# Mutating a minibinder against a DUF6950 family protein

The target is a DUF6950 family protein from Ancylobacter, possibly just one domain of it. The starting design is a 65-residue minibinder, and the prediction cannot settle on how it sits against the target, so there is no trustworthy interface to begin from. Every structure and binding outcome described here is computed, not measured.

Target sequence: MLASYLRELARHPHVWGERDCILIVADWWRLNHGLDPAASWRGTYHDEEGCRARLAERGGLLRVVRSAMREAGARRTFEPILGDVGLARAGDVIVGAIALGGGRWIGKSPEGIARFRARHVIAWSLR

Starting binder sequence: MTEEERLLRFLGFFYLLQGPFLKDKKERKEVIKKAEEIYKNPEKFKLGEIISEKENDEVTFEPNN

Structure prediction before any mutation:
């Protein structure tokens, strides 16, 4: 299921506030659980600057994501496996990502999909 | 744009998202300035300046179709 989701991501345009680097993680969760953890977030910004402003208003990416996942009833995991969602730390950078397992992650940018190795900051089980 | 430059823009964007929430005001300003430079001008940087050598060895980028 993840492989087909990634193929669809590669075929559809990045759209701020609808299908972007943060929301594709929420869309993956929604596809598997039927509940959109980003429902109140979606549509509140329309460009990169708007995304940054909305996050700043709410205390940053970590706080926003933690609050959203708590409201979605997500269960924390300390050993992320394929398909789990979370915030990964690559060097000094925290990114929204989907786990590949084994310490590897997928993230999305306007230009494509990055695969990288990183430690997780926080993660939630997809199951 | 090269694969490395695309990865730097990816990391630079998320770096920008983190900067405003650092507690130290001086560090916050420096991080935001650096993140903007990485995001807007990735060709001026190396991926190894941002992530470890081991992390760098396992990074790949798949462009949009």
């Amino acid at each position: 299921m993840l492989a087909s989701y990634l193929r669809e991501l590669a075929r559809h345009p990045h759209v701020w506030g609808e299908r972007d680097c943060i929301l594709i993680v929420a869309d993956w969760w929604r596809l598997n659980h039927g509940l959109d953890p980003a429902a109140s977030w979606r549509g509140t910004y329309h460009d990169e600057e708007g995304c940054r402003a909305r996050l700043a208003e709410r205390g940053g990416l970590l706080r926003v994501v933690r609050s959203a996942m708590r409201e979605a009833g997500a269960r924390r995991t300390f050993e992320p496996i394929l398909g789990d969602v979370g915030l990964a730390r690559a060097g000094d950078v925290i990114v929204g990502a989907i786990a590949l397992g084994g310490g590897r992650w997928i993230g999305k940018s306007p230009e494509g999909i990055a695969r990288f190795r990183a430690r997780h900051v926080i993660a939630w089980s997809l199951r | 744009m090269t694969e490395e430059e695309r990865l730097l823009r990816f990391l630079g964007f998320f770096y920008l998202l983190q900067g405003p929430f650092l507690k130290d005001k001086k560090e916050r300003k420096e991080v935001i300035k650096k993140a903007e430079e990485i995001y807007k001008n990735p060709e001026k940087f190396k991926l190894g300046e941002i992530i470890s050598e081991k992390e760098n060895d396992e990074v790949t980028f798949e462009p949009n179709n």

Each mutant is made from, and compared with, the best design so far, called the parent. Mutations always refer to binder residues.

## Mutant 1: E58M+E62W

E58M+E62W is predicted to diminish binding. The mutations replace two of the binder's glutamates, one in a loop and one in its strand, with large hydrophobic residues. Such side chains generally help when they have somewhere to be buried, but neither parent nor mutant docks reliably, so no contacts explain the result. The starting design remains the parent.

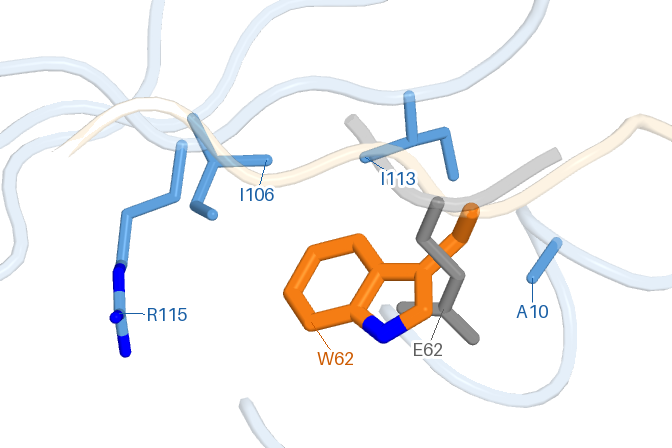
E62W near target A10, I106, I113 and R115, with the old side chain in gray, the new one in orange and target residues in blue. Here and below, any dashes link polar atoms that lie close in one sampled model; a bond that most other predictions lack is treated as absent in the text.

## Mutant 2: F13W

F13W is disfavored by the calculation. Position 13 lies in the binder's first helix, where tryptophan keeps the aromatic character but adds bulk and a hydrogen-bond donor. The placement is still uncertain, leaving no way to tell whether the larger ring is a poor fit. F13 stays.

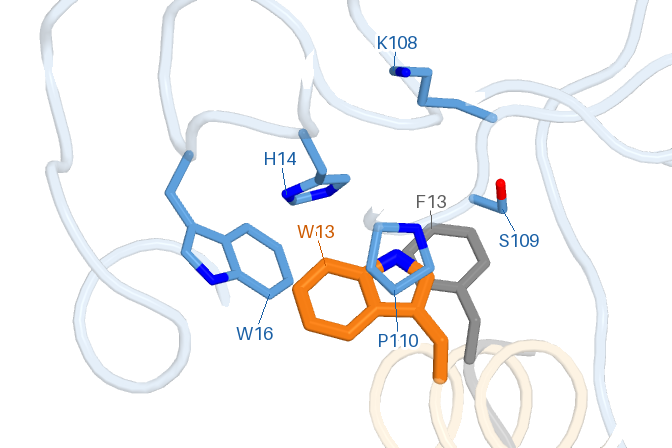
F13W with target H14, W16, K108, S109 and P110, the old binder superimposed on the new pose.

## Mutant 3: L16G

With L16G, the predicted effect is negative. Glycine removes a hydrophobic side chain from the first helix and makes the backbone more flexible, which usually costs helix stability. That is only a possible reason, since neither design has a dependable pose. The parent is unchanged.

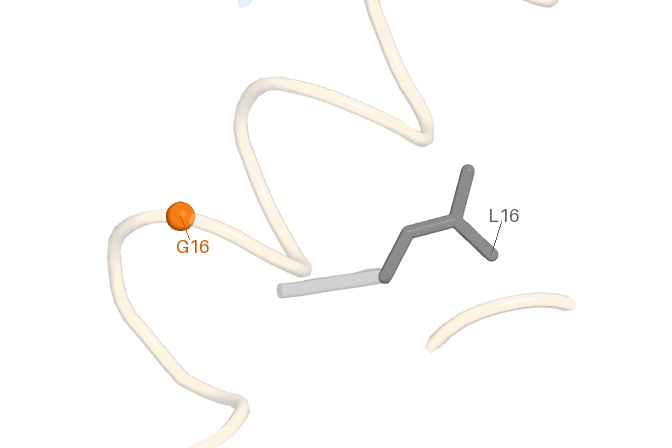
L16G with the old binder superimposed on the new pose and no target residue close enough to draw.

## Mutant 4: F10Q+Y15H

The F10Q+Y15H mutant is inferior by the score. Both mutations make the first helix more polar, trading large aromatic side chains for an amide and a smaller imidazole ring. Losing hydrophobic surface could matter, but the docking remains unresolved and the two effects cannot be separated. Neither is kept.

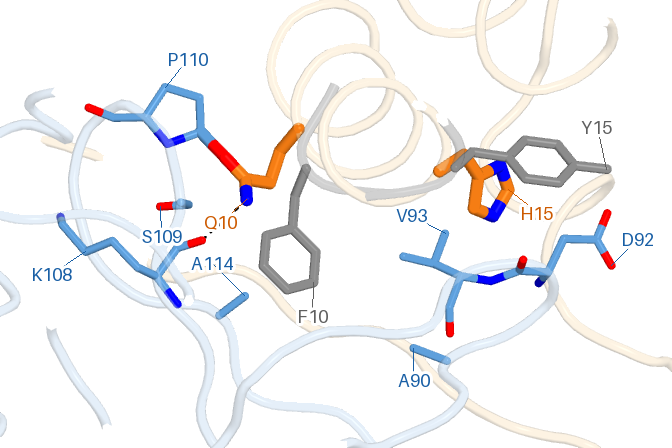
F10Q and Y15H with target A90, D92, V93, K108, S109, P110 and A114.

## Mutant 5: E62I

E62I is predicted to boost binding. The binder now takes up a defined position, in which I62, in its strand, forms a backbone-to-backbone hydrogen bond with target I113, also a strand residue.

Glutamate has the same backbone groups, so the side chain's contribution is probably indirect. Isoleucine branches at its beta carbon and favors an extended conformation, which may prepare the binder's strand to pair with the target's. This mutant becomes the parent.

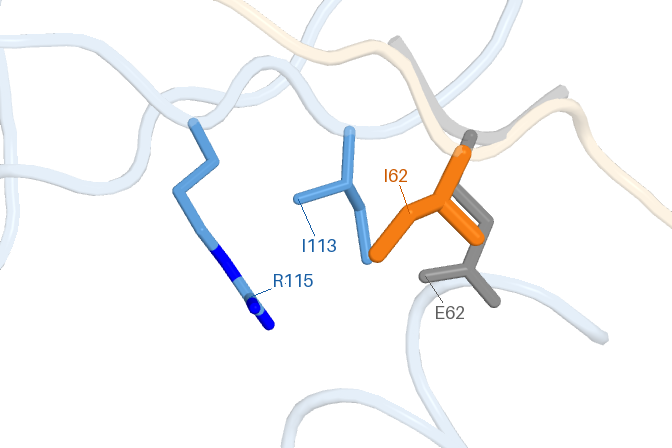
E62I with target I113 and R115.

## Mutant 6: F21A

The calculation favors F21A. In the parent, F21 of the first helix rests against target A56, at the end of a helix, and the loop residues G59 and G60. Alanine only grazes the same residues, and binder F14 also loses its contact with target G96.

Less contact therefore comes with a better prediction. An alanine and two glycines offer little to enclose a phenyl ring, so the smaller side chain may let the helix settle more comfortably. F21A is carried forward.

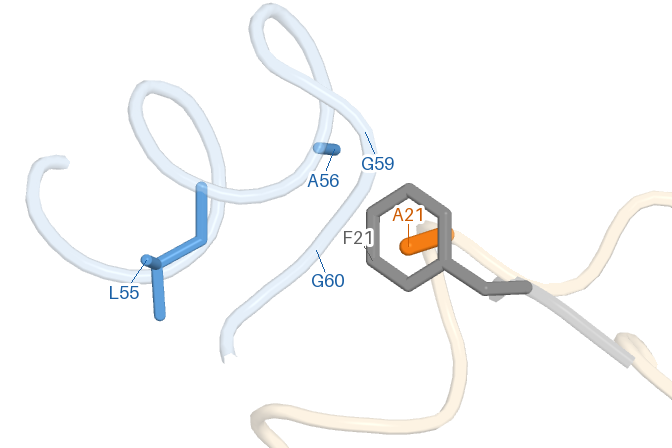
F21A with target L55, A56, G59 and G60.

## Mutant 7: Y15L+L16G

Y15L+L16G is predicted to bind much more weakly. In the parent, Y15 lies against target D92 and V93, while its neighbor L16 leans on target R52. The mutant no longer has a reliable pose.

Shrinking adjacent side chains plausibly removes support from two parts of the target at once, and glycine may also loosen the helix. How much each mutation contributes is unknown, and both are dropped.

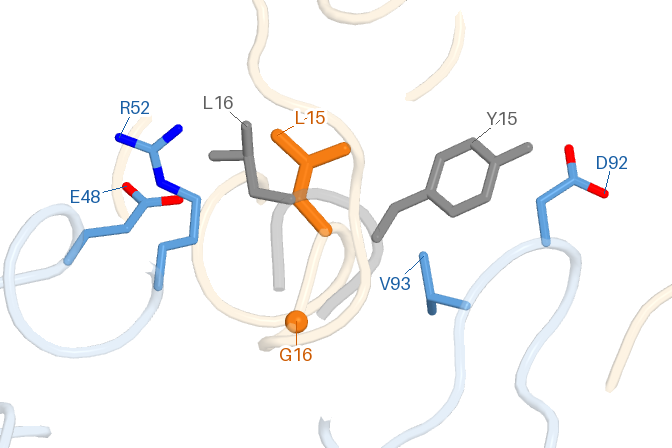
Y15L and L16G with target E48, R52, D92 and V93.

## Mutant 8: E58D+N65Q

For E58D+N65Q, the predicted effect is positive. The parent's loop residue E58 touches target R117 and forms a salt bridge with it. D58 keeps both interactions, adds a salt bridge to target R104 and makes a backbone-to-backbone hydrogen bond with R117. At the binder's C-terminus, N65 brushes target A10 and R11, whereas Q65 brushes only A10.

Aspartate carries the same charge on a shorter side chain, which may hold the loop closer to these arginines. The contacts point toward E58D, though it is not tested alone. Both mutations enter the parent.

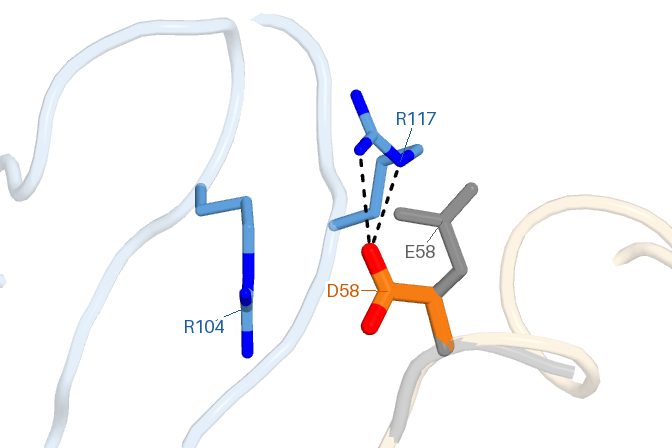
E58D with target R104 and R117.

## Mutant 9: F10M+I62V

F10M+I62V is strongly disfavored by the calculation. The parent's F10 nestles among target V95, G107, K108, S109, A114 and F116. Methionine retains these contacts except the one with V95, and V62 preserves the backbone bond to target I113.

Elsewhere, binder E55 loses its packing against target A90 and its hydrogen bond to the G91 backbone, and D58 loses its backbone bond to target R117. Binder N56 instead touches R117 and bonds to its backbone. A flexible methionine may fill the site less well than a flat ring, but valine could share the responsibility. The parent keeps F10 and I62.

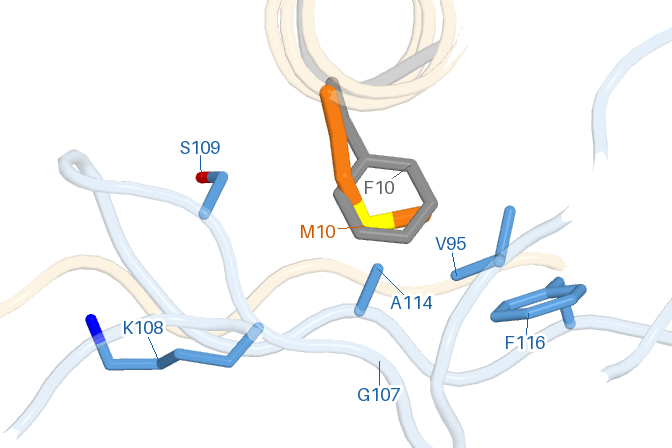
F10M with target V95, G107, K108, S109, A114 and F116.

## Mutant 10: L16G

On the current parent, L16G is predicted to diminish binding sharply. L16 makes only glancing contact with target E48 and R52, yet without it the binder's placement becomes uncertain.

Such light contacts hardly explain so large a loss. Leucine may be helping to keep the first helix in shape, a job for which glycine is poorly suited. The mutation is discarded.

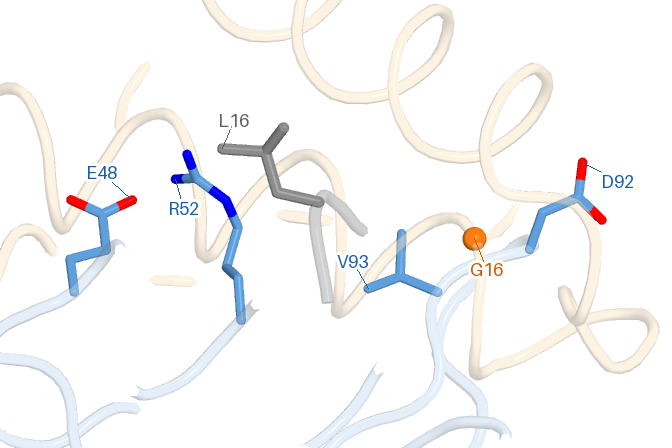
L16G with target E48, R52, D92 and V93, the mutant superimposed on the parent's pose.

## Mutant 11: L7F+P20A

The L7F+P20A mutant is superior by the score. Both positions lie in the first helix. L7 only just reaches target A114, whereas F7 packs against both A114 and F116. P20 skims target A56, while A20 sits against target R52.

Phenylalanine appears to cover more of a hydrophobic patch, and alanine restores the backbone NH that proline lacks, which may steady the helix. Either could account for the gain. Binder Y39 and T60 also acquire hydrogen bonds to target E111 and R115, respectively.

The E55 contacts with target A90 and G91 disappear, as does the D58 backbone bond to R117. Mutant 9 loses these too, so their loss alone does not decide an outcome. Both mutations are carried forward.

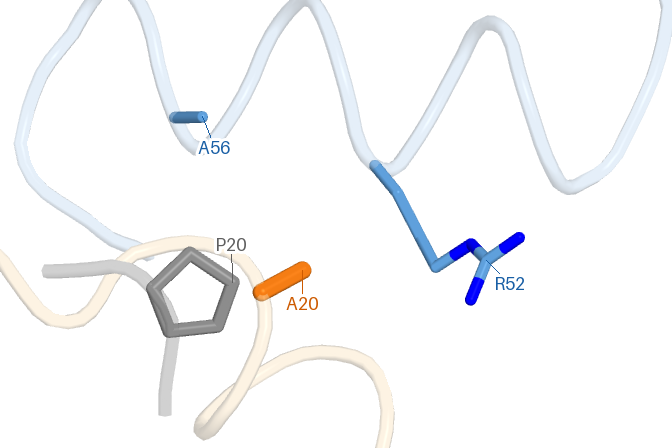
P20A with target R52 and A56.

## Mutant 12: L8E+Q18F

L8E+Q18F has a large negative predicted effect. Within the first helix, L8 has no persistent contact with the target, but Q18 packs against target I94 and hydrogen-bonds to the backbone of D92 and I94. The mutant cannot be docked with confidence.

Phenylalanine has no polar groups to replace those bonds, making Q18F a plausible cause. The new charge at position 8 could also disturb the binder's own fold. Neither mutation is retained.

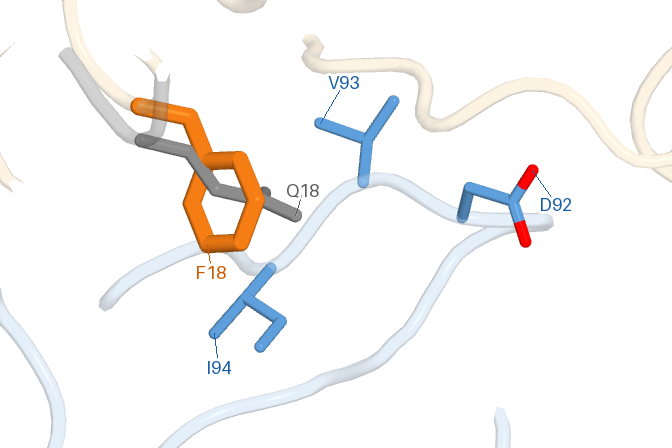
Q18F with target D92, V93 and I94, the mutant superimposed on the parent's pose.

## Mutant 13: F61V

F61V is predicted to bind more weakly. From the binder's strand, F61 spreads across target E111, G112, I113 and A114, while valine makes only faint contact with the last two. Binder N64 also loses its packing and backbone bond with E111 and its hydrogen bond to the G112 backbone. Binder R9 gains a contact with E111.

Valine suits a strand, but here the reach of the ring seems to matter more, perhaps also holding the binder's tail in place. F61 stays.

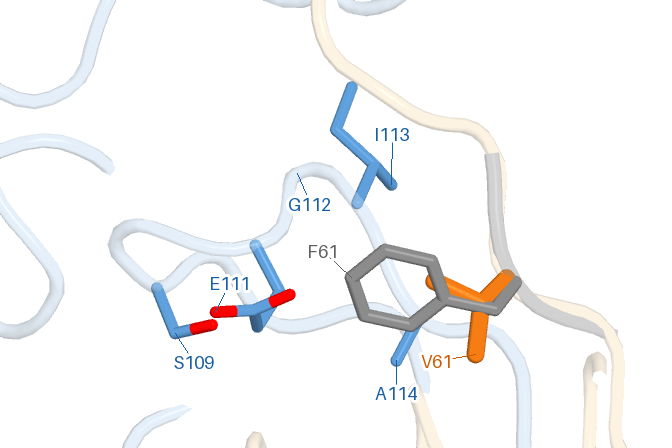
F61V with target S109, E111, G112, I113 and A114.

## Mutant 14: L16G

In this background, L16G is predicted to boost binding. The parent's L16 packs against target R52, and glycine barely reaches it, so added contact at this position is not the explanation.

This parent differs from that of mutant 10 only by L7F+P20A. With proline gone and A20 also resting on R52, the helix may tolerate glycine and benefit from the extra room. Whatever the cause, a mutation rejected in one background can be favored in another. G16 joins the parent.

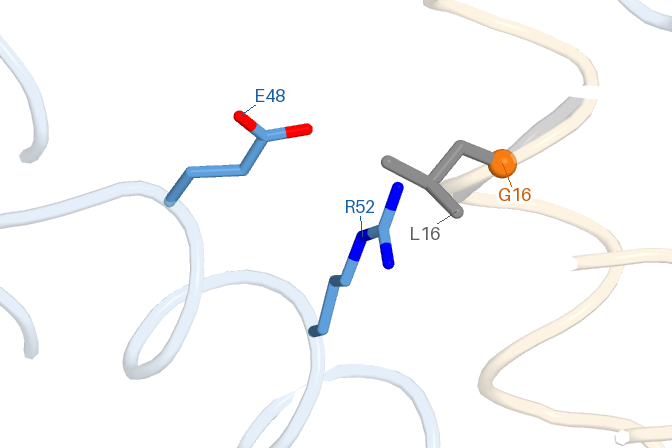
L16G with target E48 and R52.

## Mutant 15: F14Y+I38L

F14Y+I38L leaves predicted binding about the same. F14, in the first helix, packs against target C21, V95 and K108. Tyrosine keeps the V95 contact and exchanges the others for hydrogen bonds to the C21 and K108 backbones. Position 38, in the second helix, has no lasting target contact with either side chain.

The new bonds may merely offset the lost packing and the cost of taking a hydroxyl out of water. The parent is retained.

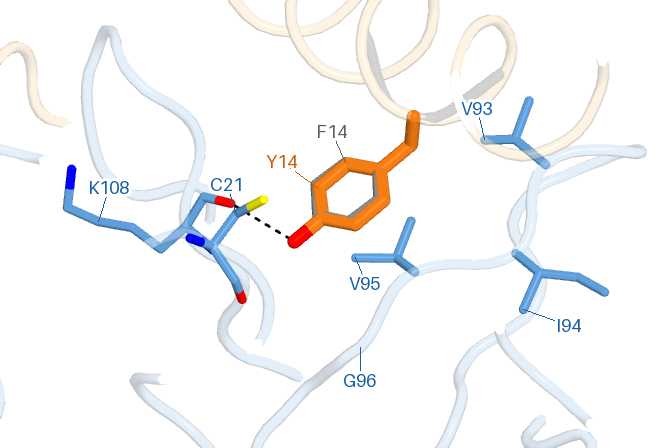
F14Y with target C21, V93, I94, V95, G96 and K108.

## Mutant 16: F14Y+L22I

By the score, F14Y+L22I is roughly level with the parent. Y14 again trades packing against target C21 and K108 for hydrogen bonding, this time only to the K108 backbone, while staying against V95. Neither leucine nor isoleucine at loop position 22 engages the target consistently.

Similar results with different accompanying mutations suggest that position 14 accepts either ring. Neither mutation is adopted.

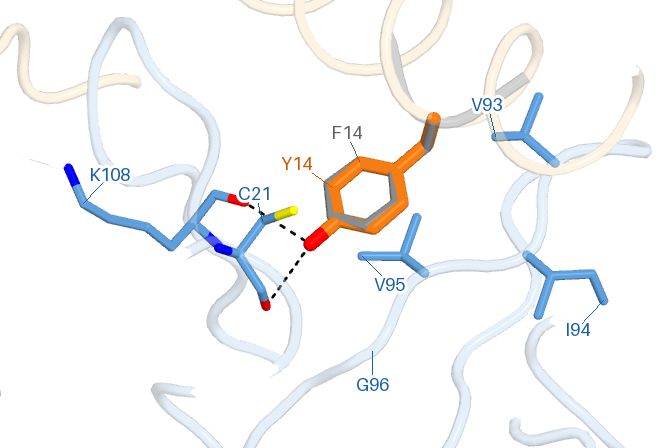
F14Y with target C21, V93, I94, V95, G96 and K108.

## Mutant 17: F61E

The calculation heavily disfavors F61E. The parent's ring covers target E111, G112, I113 and A114, but with glutamate there the binder has no dependable pose.

As with valine, the broad aromatic surface is lost. Glutamate also brings a negative charge to a largely nonpolar site beside target E111, which may explain the greater penalty. F61 is kept.

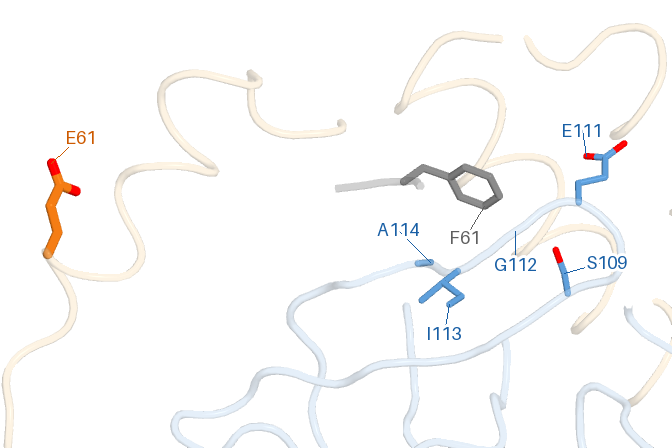
F61E with target S109, E111, G112, I113 and A114, the mutant superimposed on the parent's pose.

## The final design

The best design is mutant 14, carrying L7F+L16G+P20A+F21A+E58D+E62I+N65Q. It is far superior to the starting design by the score, and its interface is predicted with confidence.

Final binder sequence: MTEEERFLRFLGFFYGLQGAALKDKKERKEVIKKAEEIYKNPEKFKLGEIISEKENDDVTFIPNQ

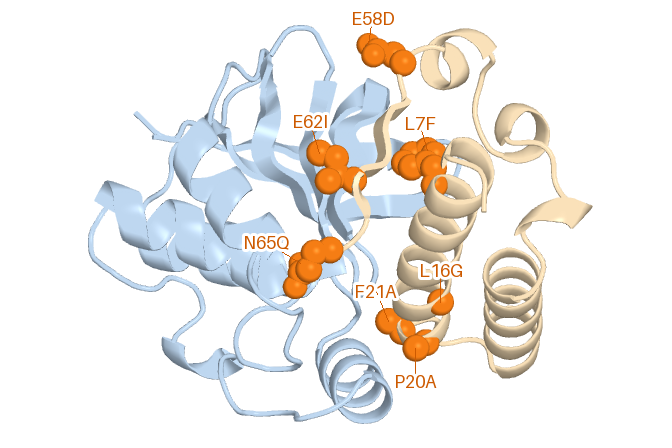
The whole final complex, with the target in pale blue, the binder in pale orange and side chains that differ from the start as orange spheres.

## What this target wants from a binder

The predictions favor a helix that presents aromatic side chains to the target's strands and nearby loops. Binder F7 and F10 share target A114 and F116, F13 meets target W16, C21, S109 and P110, and Y15 covers D92 and V93. Position 14 lies against V95 and appears to accept phenylalanine or tyrosine. Q18 supplies an amide for the backbone of target D92 and I94.

Facing the target helix that carries R52 and L55, small residues are favored: alanine at binder positions 20 and 21, and glycine at 16, although glycine helps only once L7F+P20A is present.

Alongside the helix, the predictions favor a strand that pairs with the target's backbone, through binder T60 to R115 and I62 to I113, with N64 continuing onto E111. Position 61 is best served by a broad aromatic ring. Charges are complementary at the edges, where binder D58 meets target R104, R115 and R117, and binder R9 meets target E111.

The calculations argue against a small or acidic residue at 61 and a bulky ring at 21. With less certainty, because these mutations come in pairs, they also discourage giving up F10, Y15 or the hydrogen bonds of Q18.